User: What surface does this 78-residue minibinder cover on its target, a bacterial ferrous iron transporter FeoA-like domain-containing protein?

Target: MVSLNHLTSGAQGRLVRLGGDRAFRRRLMELGLLPGTPVRLVRRAELGGVLEIEVRRSRLTVRLAEAAEVFVVAAE

Starting binder: SDTKREYIEEFIEMALERYKERKSKSFSEVVEEIQGFFAWVQKKGILENFEGEISEEEIAELVSYDSLEETYERILNQ

The two are predicted to dock like this:
Amino acid sequence: MVSLNHLTSGAQGRLVRLGGDRAFRRRLMELGLLPGTPVRLVRRAELGGVLEIEVRRSRLTVRLAEAAEVFVVAAE
Amino acid sequence: SDTKREYIEEFIEMALERYKERKSKSFSEVVEEIQGFFAWVQKKGILENFEGEISEEEIAELVSYDSLEETYERILNQ
């Protein structure tokens, strides 16, 4: 398993673990980042510092520090 | 470095706490999703990222309907 930071653009994964403390996890779950949920890396911002991902037909922007605590495995 | 058992229990707790808060699905649907997720986790070898040992039988018991119902009852009672 790898963090979101290490997916290639266009790659799809399935969320298997949230790191961080309880408050961080609850906040991410409110955004739809739940363990078991498919995610796709849409693109990296050219300036760095953020990722755009697709979750449940929505696009989310995630900071690299947050993405480092989201762990996935490649689905296909 | 979490153990395999701690990882599984943590996921179960998060899934059931979400069920308590949102109830967008029936309890049996949530149980099936938990069971399906861990069947997939075992198939993909994801547990190898965690320490300790746990048998397939132990996992099946942890995610059994009865065990999840007991865990949910504990969550409801604080």
């Amino acid at each position: 398993m790898v963090s979101l930071n290490h997916l290639t653009s266009g790659a799809q994964g399935r969320l298997v673990r949230l790191g961080g403390d309880r408050a961080f996890r609850r906040r991410l779950m409110e955004l739809g980042l739940l363990p078991g949920t498919p995610v796709r890396l849409v693109r990296r911002a050219e300036l760095g510092g953020v990722l755009e991902i697709e979750v449940r037909r929505s696009r989310l922007t995630v900071r690299l520090a947050e993405a480092a605590e989201v762990f996935v495995v490649a689905a296909e | 470095s979490d153990t395999k058992r701690e990882y599984i229990e943590e996921f179960i707790e998060m899934a059931l706490e979400r069920y308590k808060e949102r109830k967008s699905k029936s309890f049996s649907e949530v149980v099936e999703e938990i069971q399906g997720f861990f069947a997939w986790v075992q198939k993909k070898g994801i547990l190898e990222n965690f320490e300790g040992e746990i048998s397939e039988e132990e996992i099946a018991e942890l995610v059994s309907y009865d065990s999840l119902e007991e865990t949910y009852e504990r969550i409801l009672n604080q």

Expert: It covers a nonpolar patch formed by target V16, M29, L34, P35 and V73, bordered by arginines, including R17 on a strand and R22, R25 and R26 on a helix. All structures and binding effects here are predictions, with no measurements behind them. Each trial is compared with the parent sequence, the best binder up to that point.

User: The first trial is Y7I+K44M. In helix 1, binder Y7 lies against target V16 and R17 and hydrogen-bonds to the V16 backbone. In helix 2, binder K44 grazes target A74. What happens?

Expert: The pair is predicted to be very damaging, leaving no reliable binding arrangement. Losing the tyrosine's hydrogen bond may matter, but this trial cannot separate the substitutions.

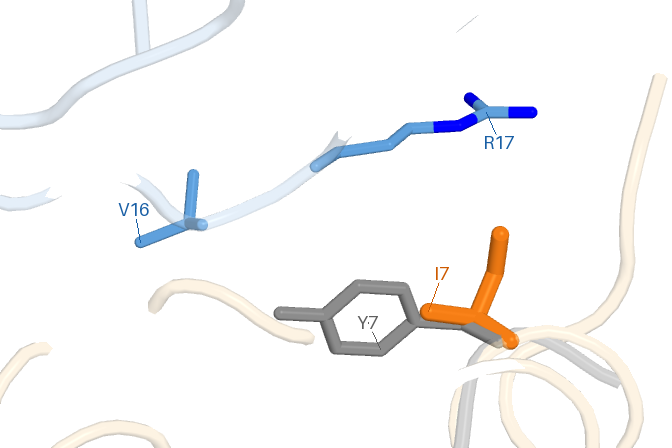
Y7I is overlaid on the parent's pose near target V16 and R17, with the old side chain gray, the new one orange and target residues blue. Only one of the repeated predictions is pictured each time, with dashes for its possible hydrogen bonds; the discussion ignores those that don't recur across predictions.

User: What about E13D+K44E? Binder E13, in helix 1, forms a salt bridge with target R22, while K44 skims target A74.

Expert: By the model, this variant is less likely to bind, and its placement is uncertain. The shorter aspartate may reach target R22 poorly, though the charge reversal could also contribute.

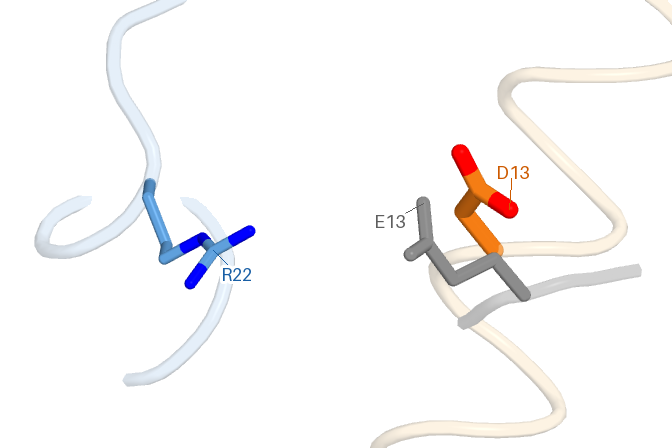
E13D is shown beside target R22.

User: And I46V+F50I? In a binder loop, I46 touches target V16 and V73, and F50 rests on target R17.

Expert: These are predicted to be tolerated, with no clear gain, so the parent sequence stays. Valine keeps contact with target V16, and isoleucine just brushes target R17. Smaller nonpolar side chains apparently can suffice.

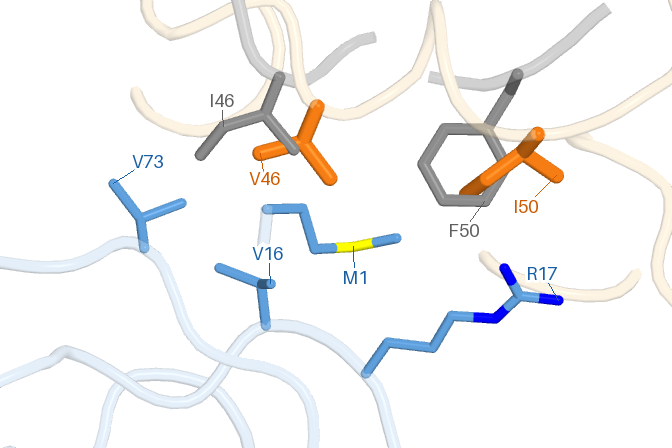
I46V+F50I appears with target M1, V16, R17 and V73.

User: What does I46S do at that contact with target V16 and V73?

Expert: It is predicted to destabilize the complex greatly, and no dependable placement emerges. Since valine is tolerated, serine is probably too small and polar for this hydrophobic spot.

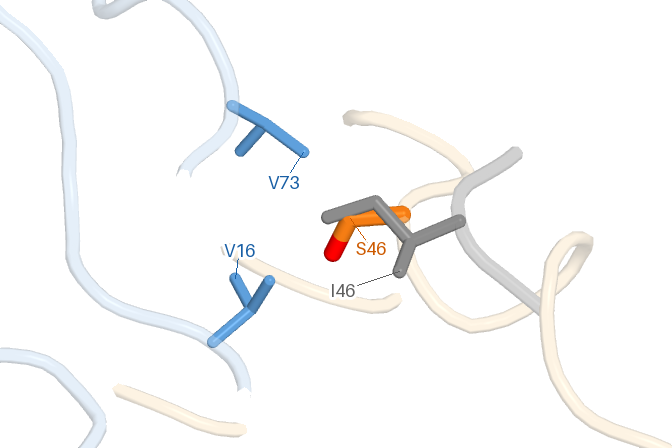
I46S is shown near target V16 and V73.

User: How about F50Y, which adds a hydroxyl to the ring lying on target R17?

Expert: Binding becomes far less likely by the model, which cannot place the binder with confidence. The hydroxyl may be hard to accommodate where phenylalanine and isoleucine fit, but the contacts do not establish why.

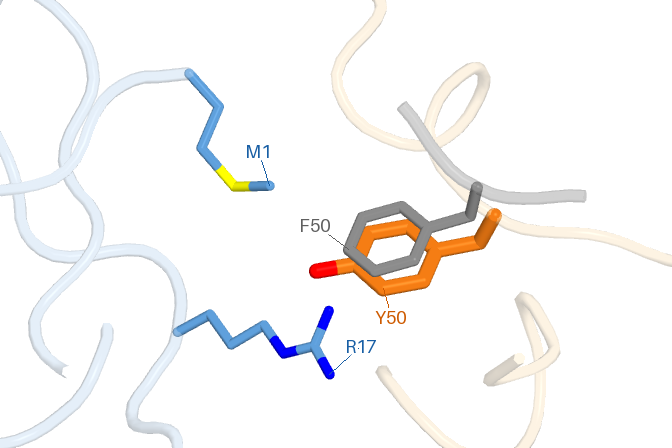
F50Y appears beside target M1 and R17.

User: What if Y7I comes alone, replacing the tyrosine that meets target V16 and R17?

Expert: It is predicted to be very harmful, with no settled binding arrangement, so it does not need K44M to do damage. Isoleucine lacks both the flat ring and the hydrogen-bonding hydroxyl, and either loss could be responsible.

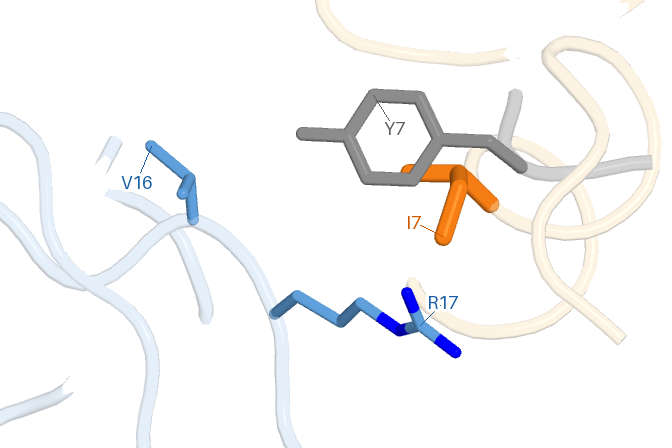
Y7I is shown with target V16 and R17.

User: And E13I, at the salt bridge to target R22?

Expert: The prediction is that it destabilizes the complex, and the binder's position becomes unclear. Together with the aspartate variant, this suggests that glutamate's charge and reach are both useful in this parent sequence.

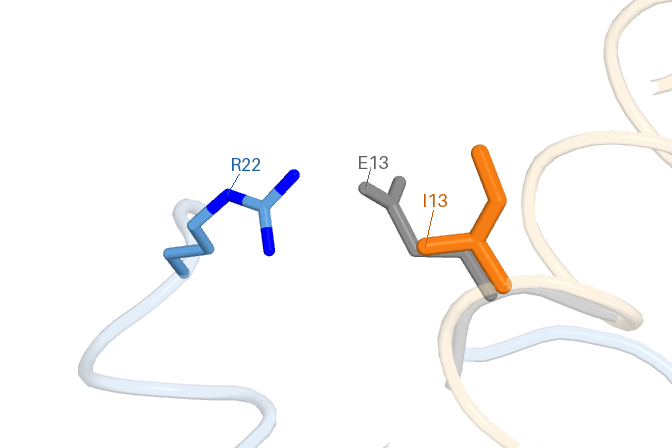
E13I is overlaid on the parent's pose near target R22.

User: Binder M14, in helix 1, leans on target R25 and M29. How does M14D fare?

Expert: It is predicted to be highly advantageous and enters the parent sequence. The aspartate forms a salt bridge with target R25 and still touches M29. Binder E10 also settles against target R25, and binder R18 against target M29. A short acid probably suits this site because it pairs with an arginine whose charge methionine cannot offset.

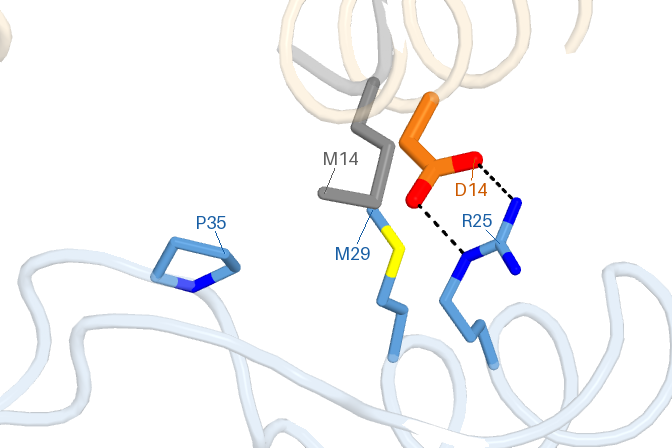
M14D appears with target R25, M29 and P35.

User: What about E10H+D14E? Binder E10, in helix 1, forms salt bridges with target R17 and R25, while D14 meets target R25 and M29.

Expert: This variant is much less likely to bind, by the model, and has no trustworthy placement. Histidine removes a negative charge and glutamate lengthens an acid, so either could upset the arginine pairing.

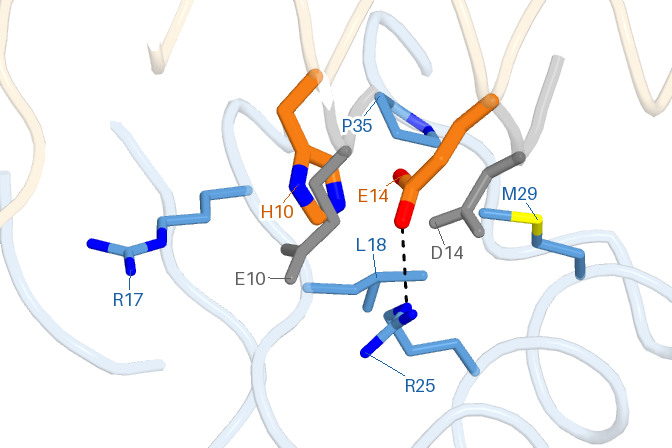
E10H+D14E is shown among target R17, L18, R25, M29 and P35.

User: E10D+W40V changes that same partner of target R17 and R25, plus binder W40 in helix 2, which covers target R14, V16 and V73. What follows?

Expert: Severe destabilization of the complex is predicted, with no well-defined arrangement. Valine offers much less surface than tryptophan, and aspartate may fall short of the arginines, but their shares are unknown.

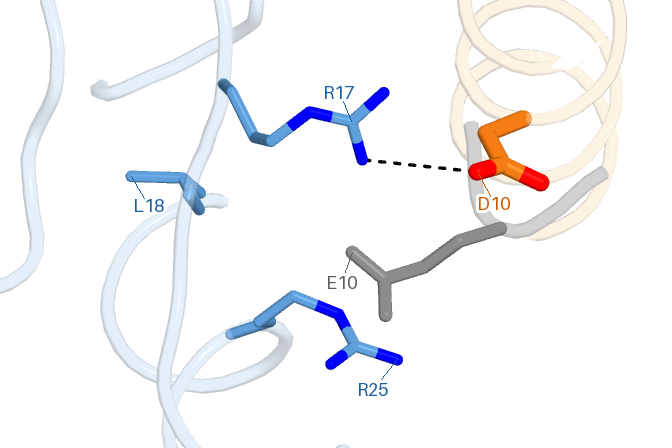
E10D appears near target R17, L18 and R25.

User: Binder R18, in helix 1, now lies against target M29 and L34. What does R18H do?

Expert: It is predicted to be harmless but no improvement, and the parent sequence keeps arginine. Histidine preserves both contacts, suggesting they need no positive charge. Elsewhere, binder E10 loses its bridge to target R17.

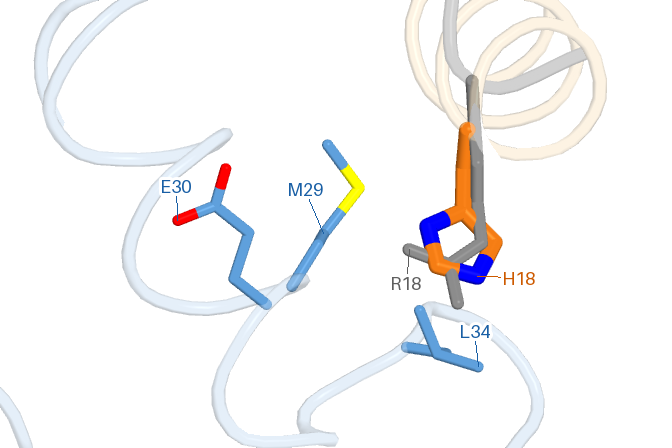
R18H is shown with target M29, E30 and L34.

User: And F11T+A15Y, in helix 1? Binder F11 touches target P35, while binder A15 has no consistent target contact.

Expert: The pair is predicted to stabilize the complex and is carried forward. Threonine retains target P35, while tyrosine reaches target L34 and P35 and hydrogen-bonds to the P35 backbone. Binder Y7 and F37 gain contact with target V16, though E10 loses its bridge to target R17. The new ring plausibly fills unused space, but neither substitution is tested alone.

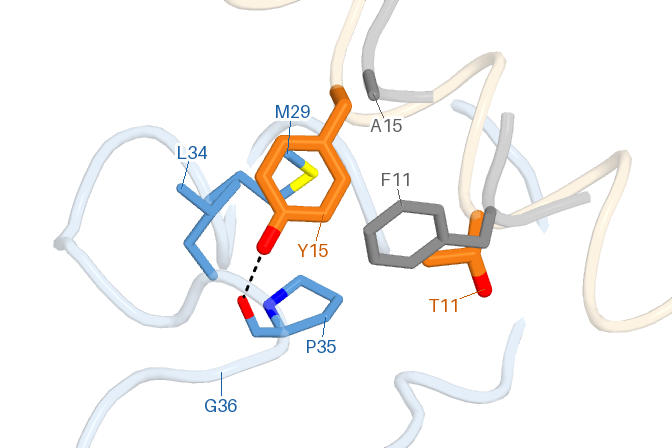
F11T+A15Y appears with target M29, L34, P35 and G36.

User: How about R18P+F37L? Binder R18 touches target M29 and L34, hydrogen-bonds to the M29 backbone and sits near the like-charged target R56. Binder F37, in helix 2, spans target V16, P35 and G36.

Expert: Together they are predicted to be severely damaging. Proline keeps only target M29, and leucine only target P35. Binder Y15 loses its hold on target P35, although E13 regains its bridge to target R22. Proline may distort the helix, and leucine may cover too little surface.

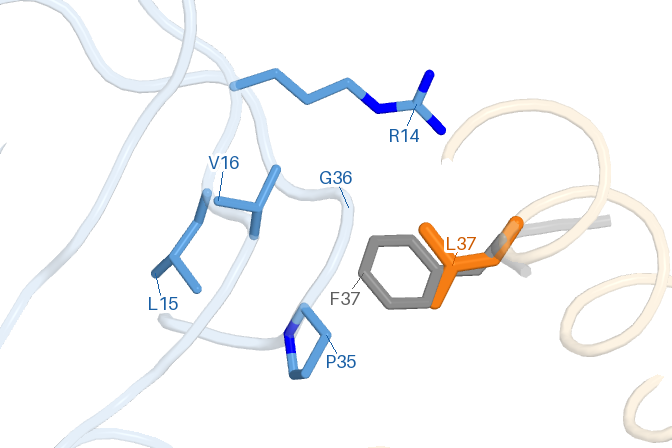
F37L is shown beside target R14, L15, V16, P35 and G36.

User: What of D2M+R18H? Binder D2, in a loop, forms a salt bridge with target R17, and R18 has the contacts just described.

Expert: This combination is predicted to be helpful and joins the parent sequence. Methionine only grazes target R17. Histidine keeps target M29 and L34 without the hydrogen bond, and binder Y15 loses its contacts with target P35. These losses do not explain the gain. Less repulsion from target R56 might contribute, but R18H alone is neutral in an earlier parent, so the credit is unresolved.

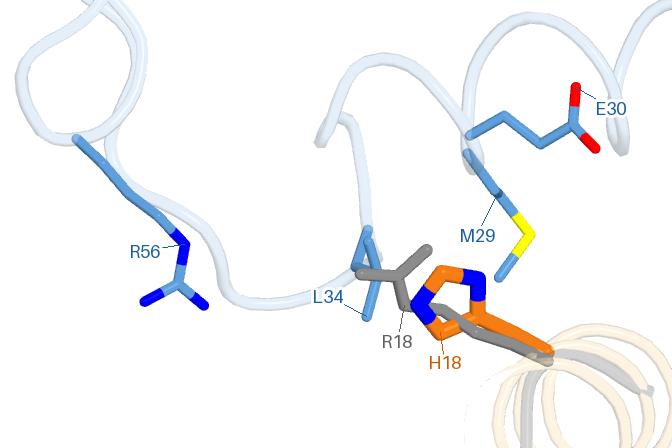
R18H appears among target M29, E30, L34 and R56.

User: And D14L+E17D? In helix 1, binder D14 pairs with target R25 and touches M29, while binder E17 pairs with target R22.

Expert: The model makes this variant less likely to bind. Leucine touches target R25 and M29 without a salt bridge, while the new aspartate bridges target R22 and R26. Binder Y15 shifts from target L34 to P35, and F37 leaves target V16. Losing the charge at binder position 14 probably outweighs the added bridge.

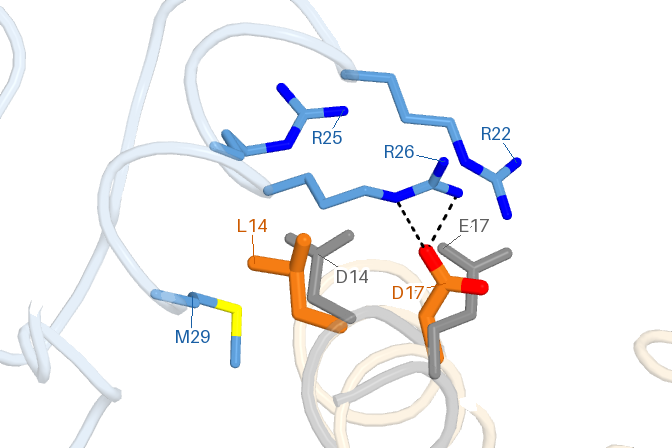
D14L+E17D is shown with target R22, R25, R26 and M29.

User: What about K44L+F50V? Binder K44 has no lasting target contact, while F50 rests against target M1 and R17.

Expert: The substitutions are predicted to be harmful. Leucine reaches target V73, but valine makes no steady contact. Binder Y7 loses side-chain packing against target V16 and binder N49 leaves target M1, while Y15 regains target P35. Valine may be too short to seat the loop, though K44L could share the blame.

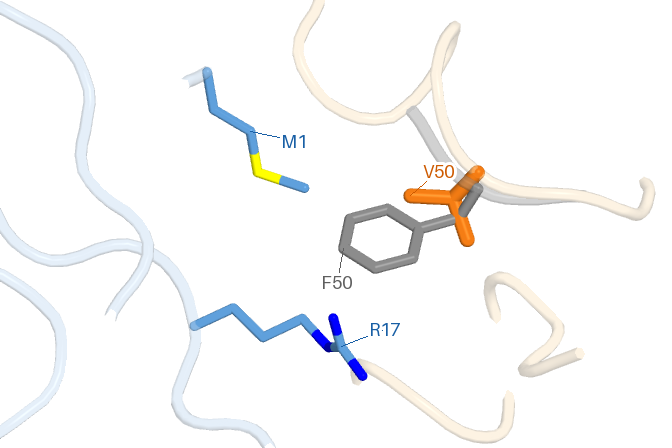
F50V appears near target M1 and R17.

User: Which design ranks highest overall?

Expert: The variant with D2M+F11T+M14D+A15Y+R18H does. By the model, it is far more likely to bind than the start, and its interface is predicted with confidence.

Its sequence: SMTKREYIEETIEDYLEHYKERKSKSFSEVVEEIQGFFAWVQKKGILENFEGEISEEEIAELVSYDSLEETYERILNQ

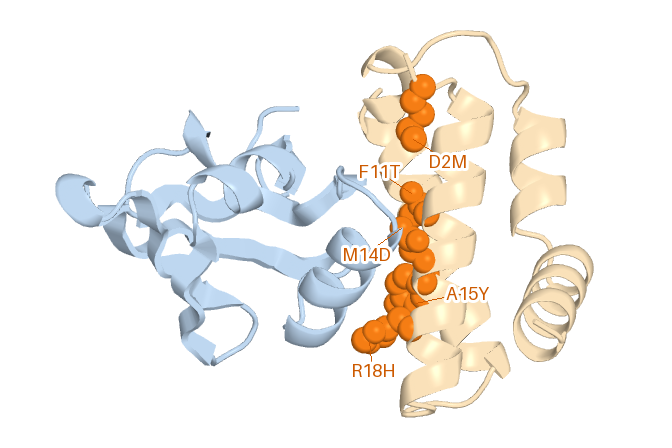
The whole final complex shows the target in pale blue and the binder in pale orange, with side chains that differ from the start as orange spheres.

User: What does this target want from a binder?

Expert: The predictions favor acids facing its arginines, most clearly binder D14 against target R25, alongside E10, with E17 against target R22. Over the nonpolar patch, they favor binder Y7 with its hydrogen bond to the target backbone, a hydrophobic residue at 46 and a sizeable nonpolar one at 50. Paired substitutions also support the binder's aromatic F37 and W40, T11 with Y15 beside target L34 and P35, and H18 combined with M2.

Single substitutions argue against isoleucine at binder position 7, serine at 46 and tyrosine at 50. They also argue against isoleucine at 13, although the E13 salt bridge is absent from the final interface. With less certainty, the predictions discourage proline in helix 1, shrinking the aromatics of helix 2 and altering the acids at 10 and 14.